The binder covers a surface of the HalOD1 output domain-containing protein made of short helical stretches and the loops between them. Valines, leucines, a proline and aromatic side chains give it a nonpolar patch, bordered by acidic residues.

Target sequence: MCTQSHAAGDETGYDPTTGTYHATFEPTAPDDSVVVAIVTAVATATNRSVTALEPLYWTVDAESLAVLLASSPTDPIEVAFTYEDCRVTVSSHGTVVVDPSE

Starting binder, a 94-residue helical minibinder: SLRERAERIVERAEETIERAKEVVKELEEGEDDMPIKLSILHVRIKRLLRGIRELEEAIENGRPELREDVEELKEKKKELEEAHEEPTEKWKNQ

Predicted structure:
Amino acid sequence: MCTQSHAAGDETGYDPTTGTYHATFEPTAPDDSVVVAIVTAVATATNRSVTALEPLYWTVDAESLAVLLASSPTDPIEVAFTYEDCRVTVSSHGTVVVDPSE
Amino acid sequence: SLRERAERIVERAEETIERAKEVVKELEEGEDDMPIKLSILHVRIKRLLRGIRELEEAIENGRPELREDVEELKEKKKELEEAHEEPTEKWKNQ
């Protein structure tokens, strides 16, 4: 993403201050981009290929997650869960934070 | 109106089916990022189910003419579920 967020582009970025990995997605996108954002961020955080990770739907109801995150235009909502031994936090502002400290 | 809402729900469900079929085709053609595509297809199938349930509520609320649409959508959902199952089994057996 852009430089004012200190990360270039829309790729997963590492924040050394917190030891976490960050990605963005569009919460209202019809393509369910939250799935892509979560899985690719976890793959990066664990230094694994996306093909080595379990499908996300084995861990969380991603359709319901996408609906919930798209429903709150004014107050932020965060949902947190463990996926592939990472703590994942997803927000209605279109952020994914992955903490691989496991 | 209620009729216009039901028509939009059916239209959205059919669009979801078409987008799900695109993912099925991608799964058949390549296996890069297969876990991501399996998850996306699963999401689209669940979205279709949500649309079907909305139409079922409309039937209970006085729109019985929607029954044929619902049955057709359910048949297409079953086809997508079968198409999701085969690549899932392949992934599990890697």

All structures and effects described here come from computation, and none has been confirmed by experiment.

In the starting model, the binder's second helix lies along the site, its third helix meets target Tyr57 and Trp58, and its first reaches the edge through Arg19. Each variant is compared with the parent sequence, meaning the best design up to that point. Swaps always refer to binder residues.

E31P replaces a loop glutamate that only grazes target Thr51. The variant ranks higher and becomes the parent sequence. Pro31 makes no lasting contact with the target, so any benefit is probably indirect: proline may stiffen the loop leading into the second helix.

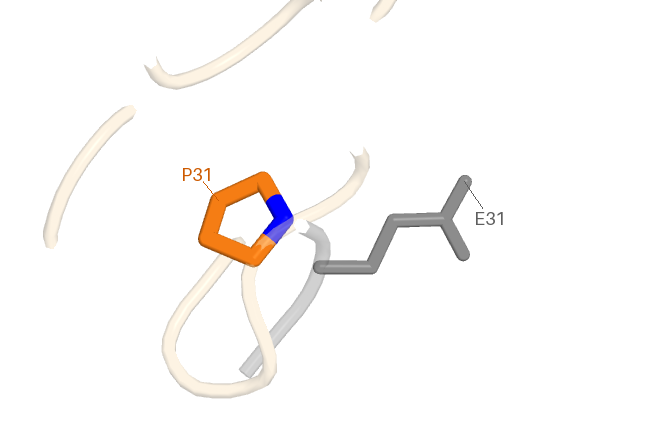
The E31P swap, with no target residue near enough to draw; close-ups show the old side chain in gray, the new one in orange and target residues in blue. Throughout, dashed lines are the polar contacts of just the one model drawn; the text follows the consensus of the predictions, so the two can differ.

The next variant combines D33F and V43I. Binder Asp33 brushes target Val50 and Thr51 from the loop, while Val43, in the second helix, rests on target Asp31, Ala62 and Glu63. The pair is predicted to be very harmful and is dropped. Phe33 settles against Val50, and Ile43 keeps Ala62 and Glu63 but leaves Asp31. These modest changes do not explain the loss or show which swap causes it.

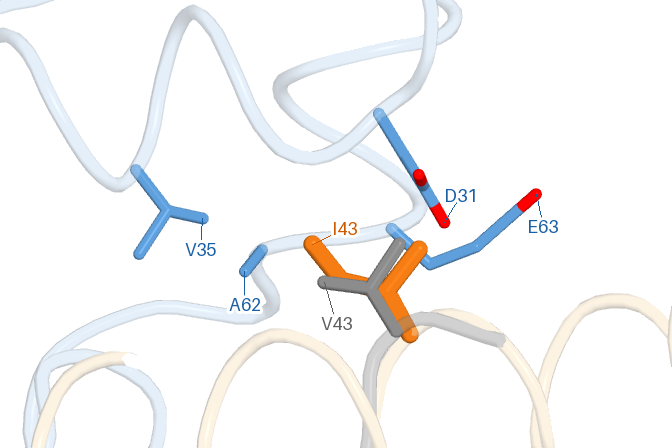
V43I beside target Asp31, Val35, Ala62 and Glu63.

H84Q and W91A both alter the third helix, where His84 lies against target Tyr57 and Trp91 spreads over Leu53, Glu54, Pro55 and Trp58. Predicted affinity is far lower. Gln84 only skims Tyr57 and Ala91 has no steady partner, although binder Thr88 gains a hydrogen bond to Tyr57. Removing both rings probably costs more packing than that bond repays.

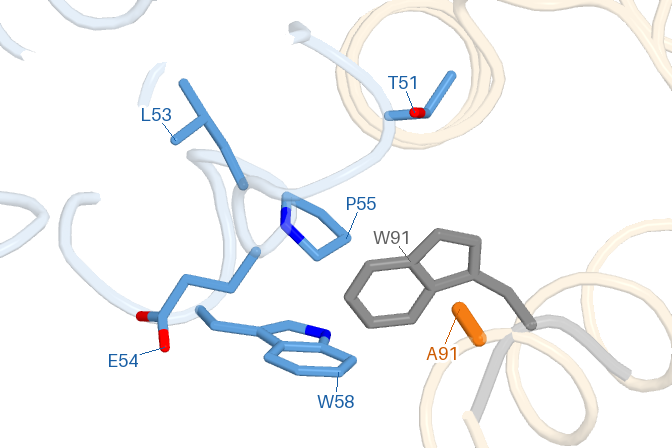
W91A with target Thr51, Leu53, Glu54, Pro55 and Trp58.

R53E reverses the charge of a second-helix arginine that has no steady contact with the target. It ranks far lower, and the binder can no longer be placed with confidence. Contacts offer no explanation, but a more negative helix may be repelled by the acidic target, or the binder's own fold may suffer.

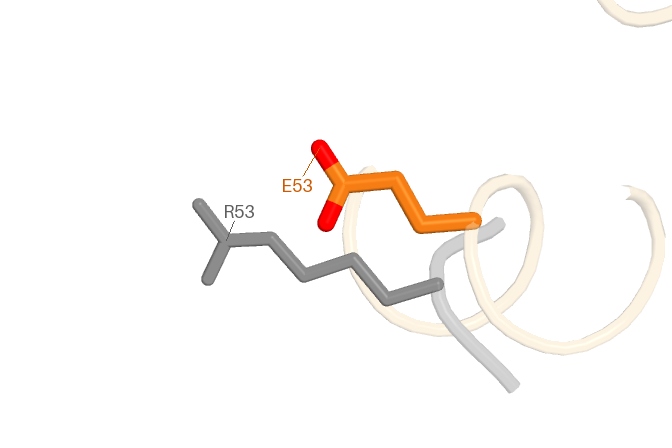
R53E, with no target residue close enough to be shown.

S39G and I40D change neighbors in the second helix. Ser39 hydrogen-bonds to the backbone of target Leu56, and Ile40 leans on target Asp32 and Val35. Together they are predicted to destabilize the complex severely, leaving no reliable binding mode. Either could be responsible, since glycine lacks the hydroxyl and weakens helices, while aspartate would put a negative charge beside a carboxylate and a valine.

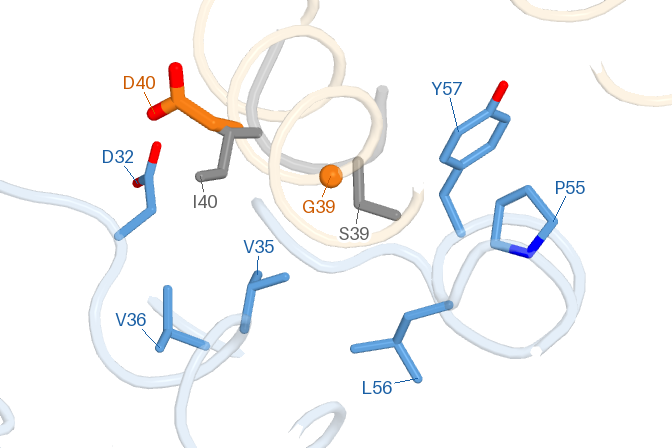
S39G and I40D among target Asp32, Val35, Val36, Pro55, Leu56 and Tyr57.

P35L and I36L lie at the start of that helix. Binder Pro35 nestles against target Val50, Thr51, Leu53 and Pro55, and Ile36 against Val39 and Val50. This variant ranks lower. Leu35 makes only glancing contacts, Leu36 trades Val50 for Val36, and binder Trp91 loses Leu53 and Glu54. Binder Arg50 now reaches target Val67 and His84 hydrogen-bonds to Tyr57, but these gains apparently cannot offset a looser fit around the target loop.

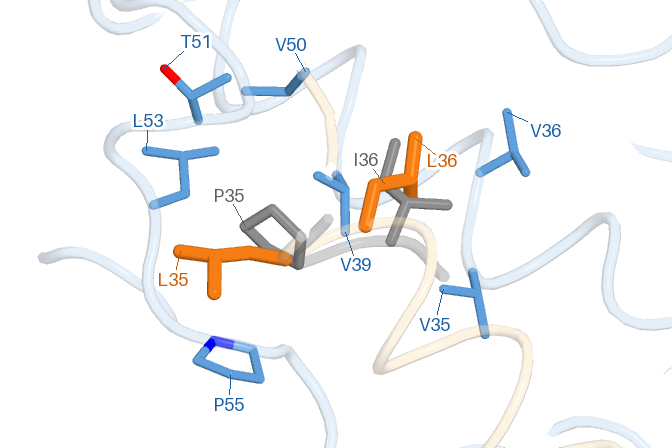
P35L and I36L facing target Val35, Val36, Val39, Val50, Thr51, Leu53 and Pro55.

Another variant pairs S39T with V43I, changing the serine bonded to the backbone of target Leu56 and the valine resting on Asp31, Ala62 and Glu63. Predicted affinity is much higher, and both swaps enter the parent sequence. Thr39 hydrogen-bonds to the backbones of target Leu56 and Tyr57 and packs against both residues and Val35. Ile43 sits on Ala62 and Glu63, and binder Ile36 picks up target Val36. Threonine plausibly helps by keeping the hydroxyl while adding a space-filling methyl, though neither swap is tested alone. V43I is evidently compatible with a good design, which shifts suspicion for the earlier loss toward D33F.

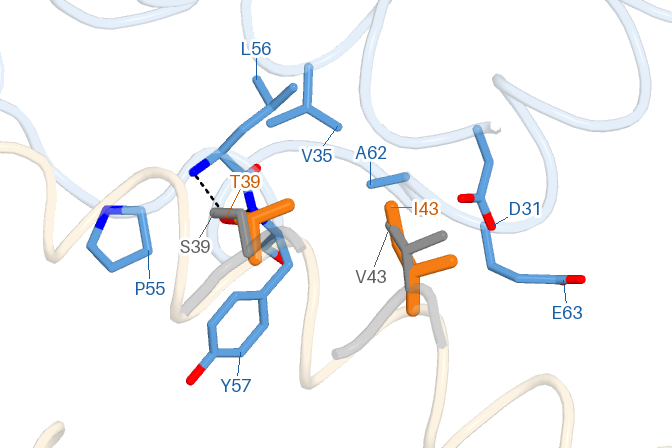
S39T and V43I with target Asp31, Val35, Pro55, Leu56, Tyr57, Ala62 and Glu63.

R44Y replaces a second-helix arginine that forms a salt bridge with target Asp32. The swap is predicted to be harmless but brings no gain, so the parent sequence keeps its arginine. Tyr44 makes only slight contact with Asp32, and binder Thr39 stops packing on Leu56. This particular salt bridge appears dispensable.

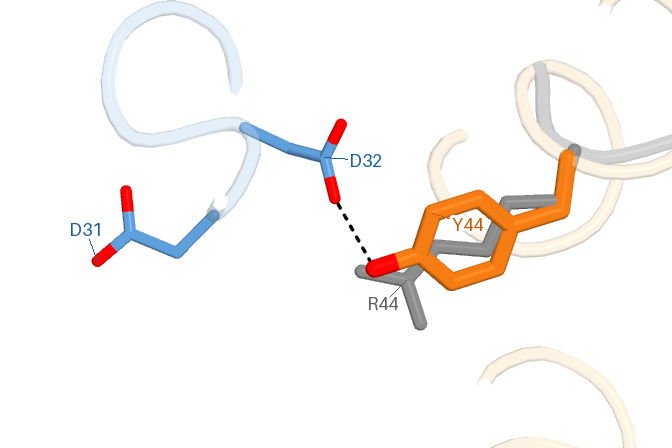
R44Y next to target Asp31 and Asp32.

L38A and R47Q, in the same helix, change a leucine lying on target Pro55 and an arginine paired with target Asp31. The variant ranks far below the parent sequence. Ala38 still touches Pro55, while Gln47 rests against Glu63 without a salt bridge. The missing charge is a likely cause, although the smaller side chain at position 38 may contribute.

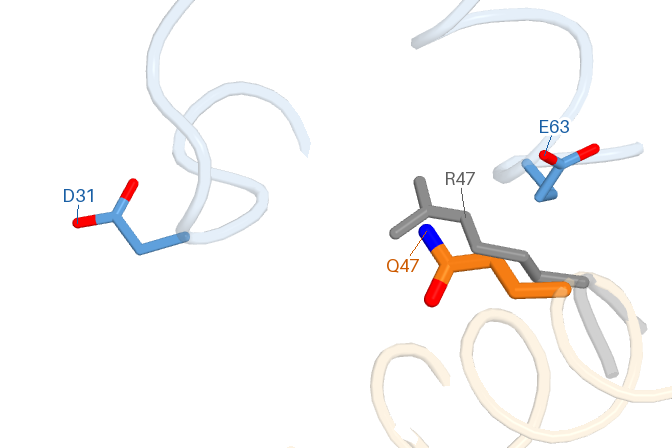
R47Q with target Asp31 and Glu63.

D32N comes together with T39W. Binder Asp32 grazes target Val50 and Thr51 from the loop, and Thr39 is tucked against Val35, Leu56 and Tyr57, with its backbone hydrogen bonds. The combination is predicted to be very harmful, and the modelled placement of the binder becomes uncertain. Tryptophan is probably too large for a spot that accommodates serine or threonine, but the loop swap may share the blame.

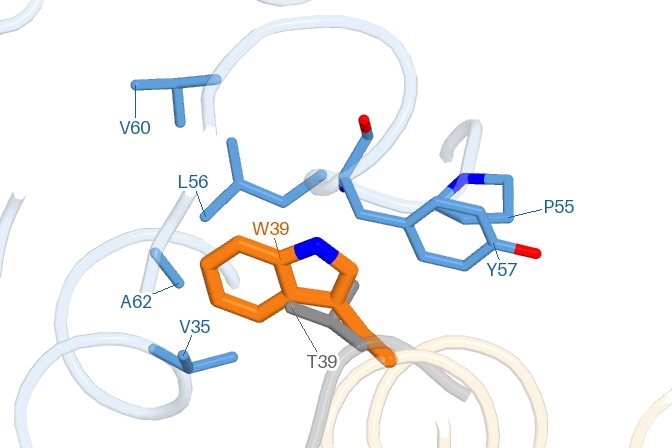
T39W amid target Val35, Pro55, Leu56, Tyr57, Val60 and Ala62.

D33V alone replaces the loop aspartate that lightly touches target Val50. Predicted affinity is much lower. Val33 has no steady target contact, binder Arg44 loses its salt bridge, and Trp91 loses both Leu53 and a hydrogen bond to the backbone of target Thr51; Thr88 gains one to Tyr57. Both nonpolar replacements at position 33 accompany large losses, suggesting that aspartate helps shape the binder's loop.

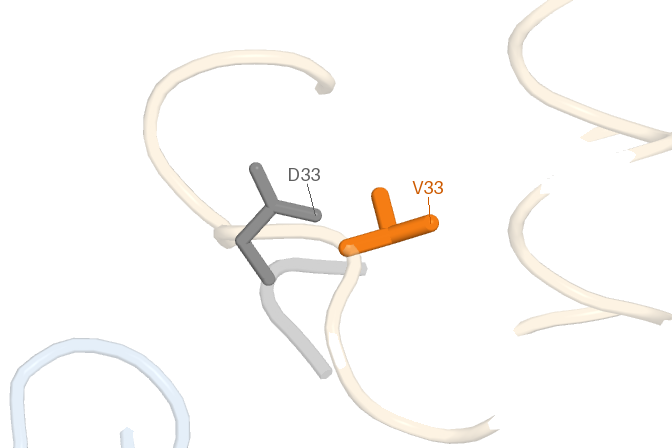
D33V, with the old binder laid onto the new pose and no target residue near enough to draw.

I40F and K92F introduce aromatic rings where Ile40 touches target Asp32 and Lys92, in the third helix, lies on target Trp58. The pair is predicted to destabilize the complex. Phe40 reaches Asp32, Val35 and Val36, Phe92 stays on Trp58, and binder Ile43 gains target Asp32, while Thr39 loses its packing on Leu56. Broader contact does not yield a better design here, and the contacts leave the cause unclear.

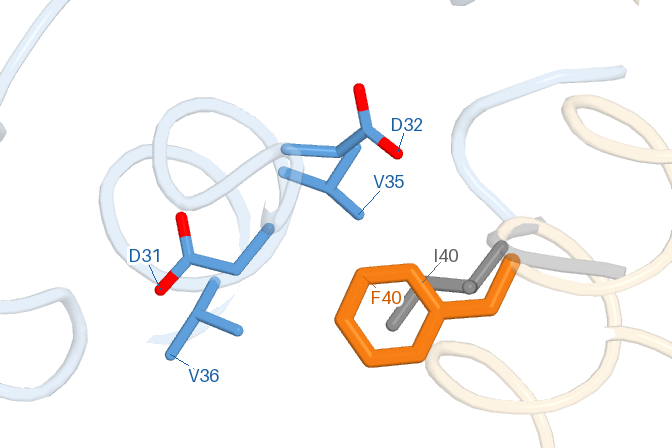
I40F against target Asp31, Asp32, Val35 and Val36.

I43W and K92Y enlarge the isoleucine on target Ala62 and Glu63 and replace the lysine on Trp58. This variant ranks far lower. Trp43 extends to target Asp31, Asp32 and Ala66, and Tyr92 packs on Pro55 and Trp58 and hydrogen-bonds to the backbone of Leu53. However, binder Pro35 loses Pro55, and Trp91 loses Thr51 and Leu53. The larger side chains may push the binder out of its close fit.

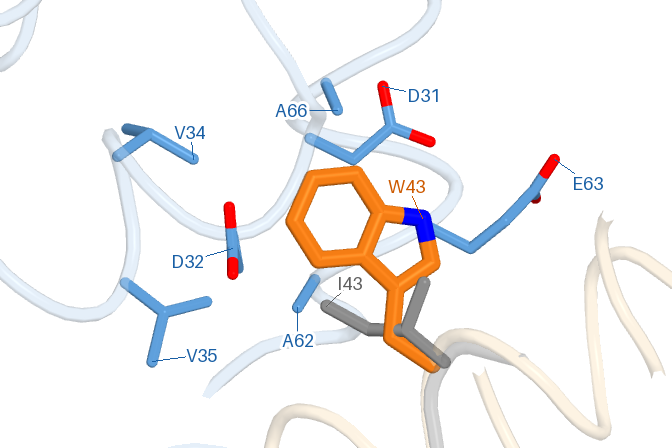
I43W surrounded by target Asp31, Asp32, Val34, Val35, Ala62, Glu63 and Ala66.

R19L changes the first-helix arginine, which in the parent sequence only brushes target Pro30 and Asp31. It is predicted to destabilize the complex strongly. Leu19 has no lasting target contact. Binder His84 no longer packs on Tyr57 and Trp91 loses Thr51 and Leu53, while Thr88 gains a hydrogen bond to Tyr57. These distant changes suggest a shifted pose, though the local contacts do not say why leucine would cause one.

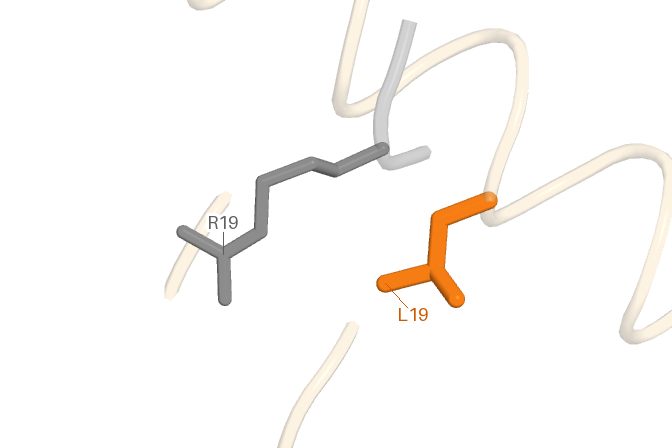
R19L, with the old binder superposed on the new pose and no target residue within drawing range.

P35F and I36T alter the proline on target Val50, Thr51, Leu53 and Pro55 and the isoleucine on Val36, Val39 and Val50. Predicted affinity is far lower, and no dependable pose emerges. Phenylalanine may crowd the target loop, and threonine would offer the valines a smaller, more polar partner. As with the leucine pair, the two effects cannot be separated.

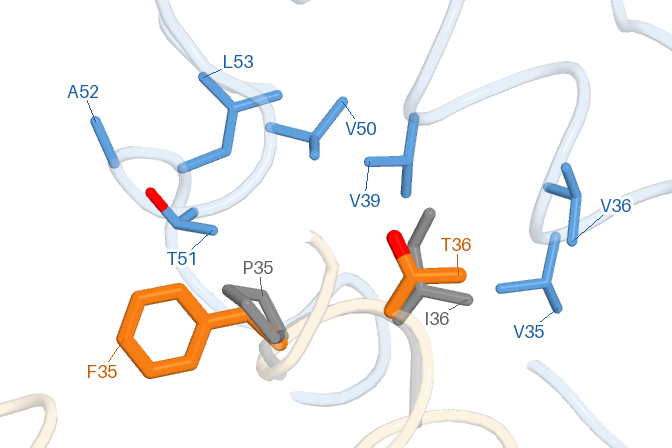
P35F and I36T with target Val35, Val36, Val39, Val50, Thr51, Ala52 and Leu53.

R19E is combined with T88L. Arg19 grazes target Pro30 and Asp31, and Thr88, in the third helix, makes light contact with Tyr57 and Trp58. The pair is predicted to be helpful and is carried into the parent sequence. Glu19 has no steady target partner, whereas Leu88 packs on Trp58. Leucine against an indole ring is a plausible source of the gain, but it is not isolated. Position 19 evidently does not require a positive charge, and the earlier loss with leucine may reflect a preference for a polar residue.

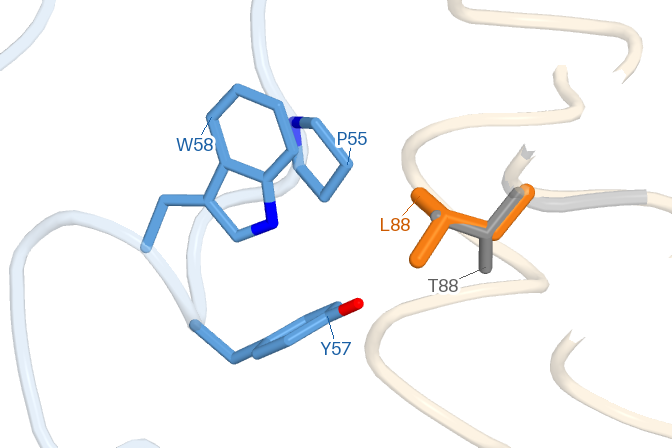
T88L beside target Pro55, Tyr57 and Trp58.

R50K and Q94H change a second-helix arginine that forms a salt bridge with target Glu63 and the terminal glutamine, which skims Thr51. The variant ranks much lower. Neither new residue holds a steady contact, and binder Trp91 loses Thr51, Leu53 and Glu54, although Ile40 gains Val35. Lysine keeps the charge but may lack the reach of arginine, and the terminal swap could be what disturbs nearby Trp91.

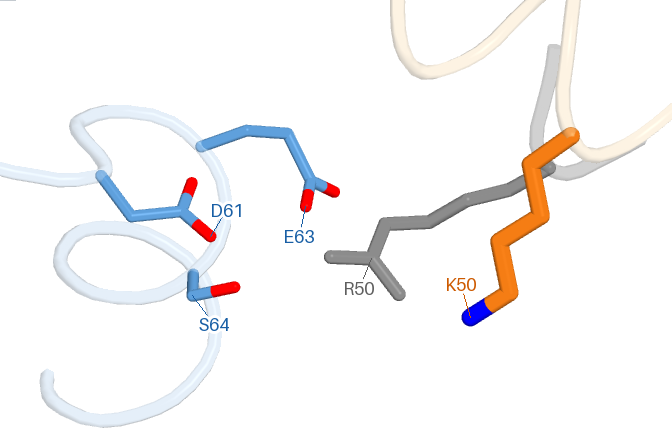
R50K near target Asp61, Glu63 and Ser64.

D32N is paired with R47L. Binder Asp32 lightly touches target Val50 and Thr51, and Arg47 forms salt bridges with target Asp31 and Glu63. The swaps are predicted to be very harmful. Asn32 still grazes Thr51, while Leu47 lies against Glu63 with no charge to offer. Both neutral replacements of Arg47 accompany large losses, which points to its charge, but the same is true of both variants containing D32N, and neither position is changed alone.

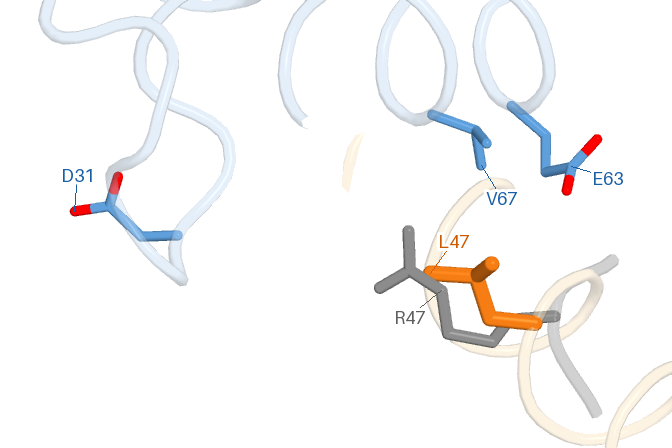
R47L with target Asp31, Glu63 and Val67.

The best design overall carries R19E, E31P, S39T, V43I and T88L. It ranks far higher than the starting binder, and its interface is predicted with confidence.

Final sequence: SLRERAERIVERAEETIEEAKEVVKELEEGPDDMPIKLTILHIRIKRLLRGIRELEEAIENGRPELREDVEELKEKKKELEEAHEEPLEKWKNQ

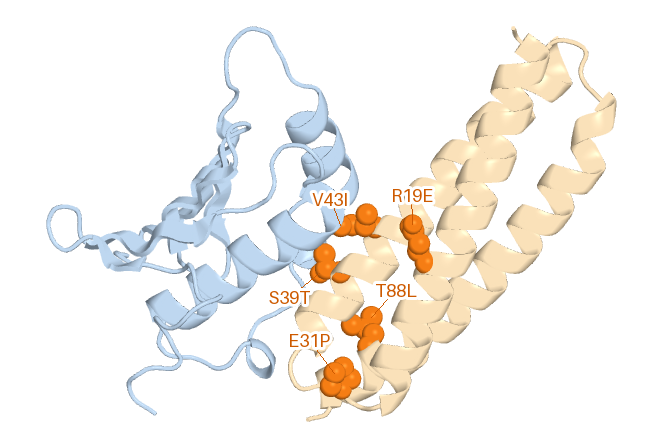
The final complex, with the target in pale blue, the binder in pale orange and side chains that differ from the start as orange spheres.

On this target, the predictions favor a closely fitted helix with modest side chains at its center. Binder Pro35 and Ile36 cover the nonpolar patch around target Val39, Val50 and Leu53. Position 39 suits a small hydroxyl-bearing residue, best seen as threonine bonded to the backbones of target Leu56 and Tyr57, and isoleucine fits at positions 40 and 43. The acidic border calls for positive charge: binder Arg47 pairs with target Asp31 and Glu63, Arg50 with Glu63, and Lys46, which was never varied, with Asp61. Arg44 appears replaceable. On the third helix, the preferred design keeps His84 against target Tyr57, Leu88 and Lys92 against Trp58, and the broad ring of Trp91 across the stretch from Thr51 to Trp58. The binder's loop fares best with Pro31 and both aspartates.

The predictions disfavor aromatic bulk at binder positions 35, 39, 40 and 43, shrinking Trp91, and neutralizing Arg47, though these lessons come from paired swaps. Single swaps argue against valine at 33, leucine at 19 and glutamate at 53, so even positions that scarcely meet the target can matter to the modelled complex.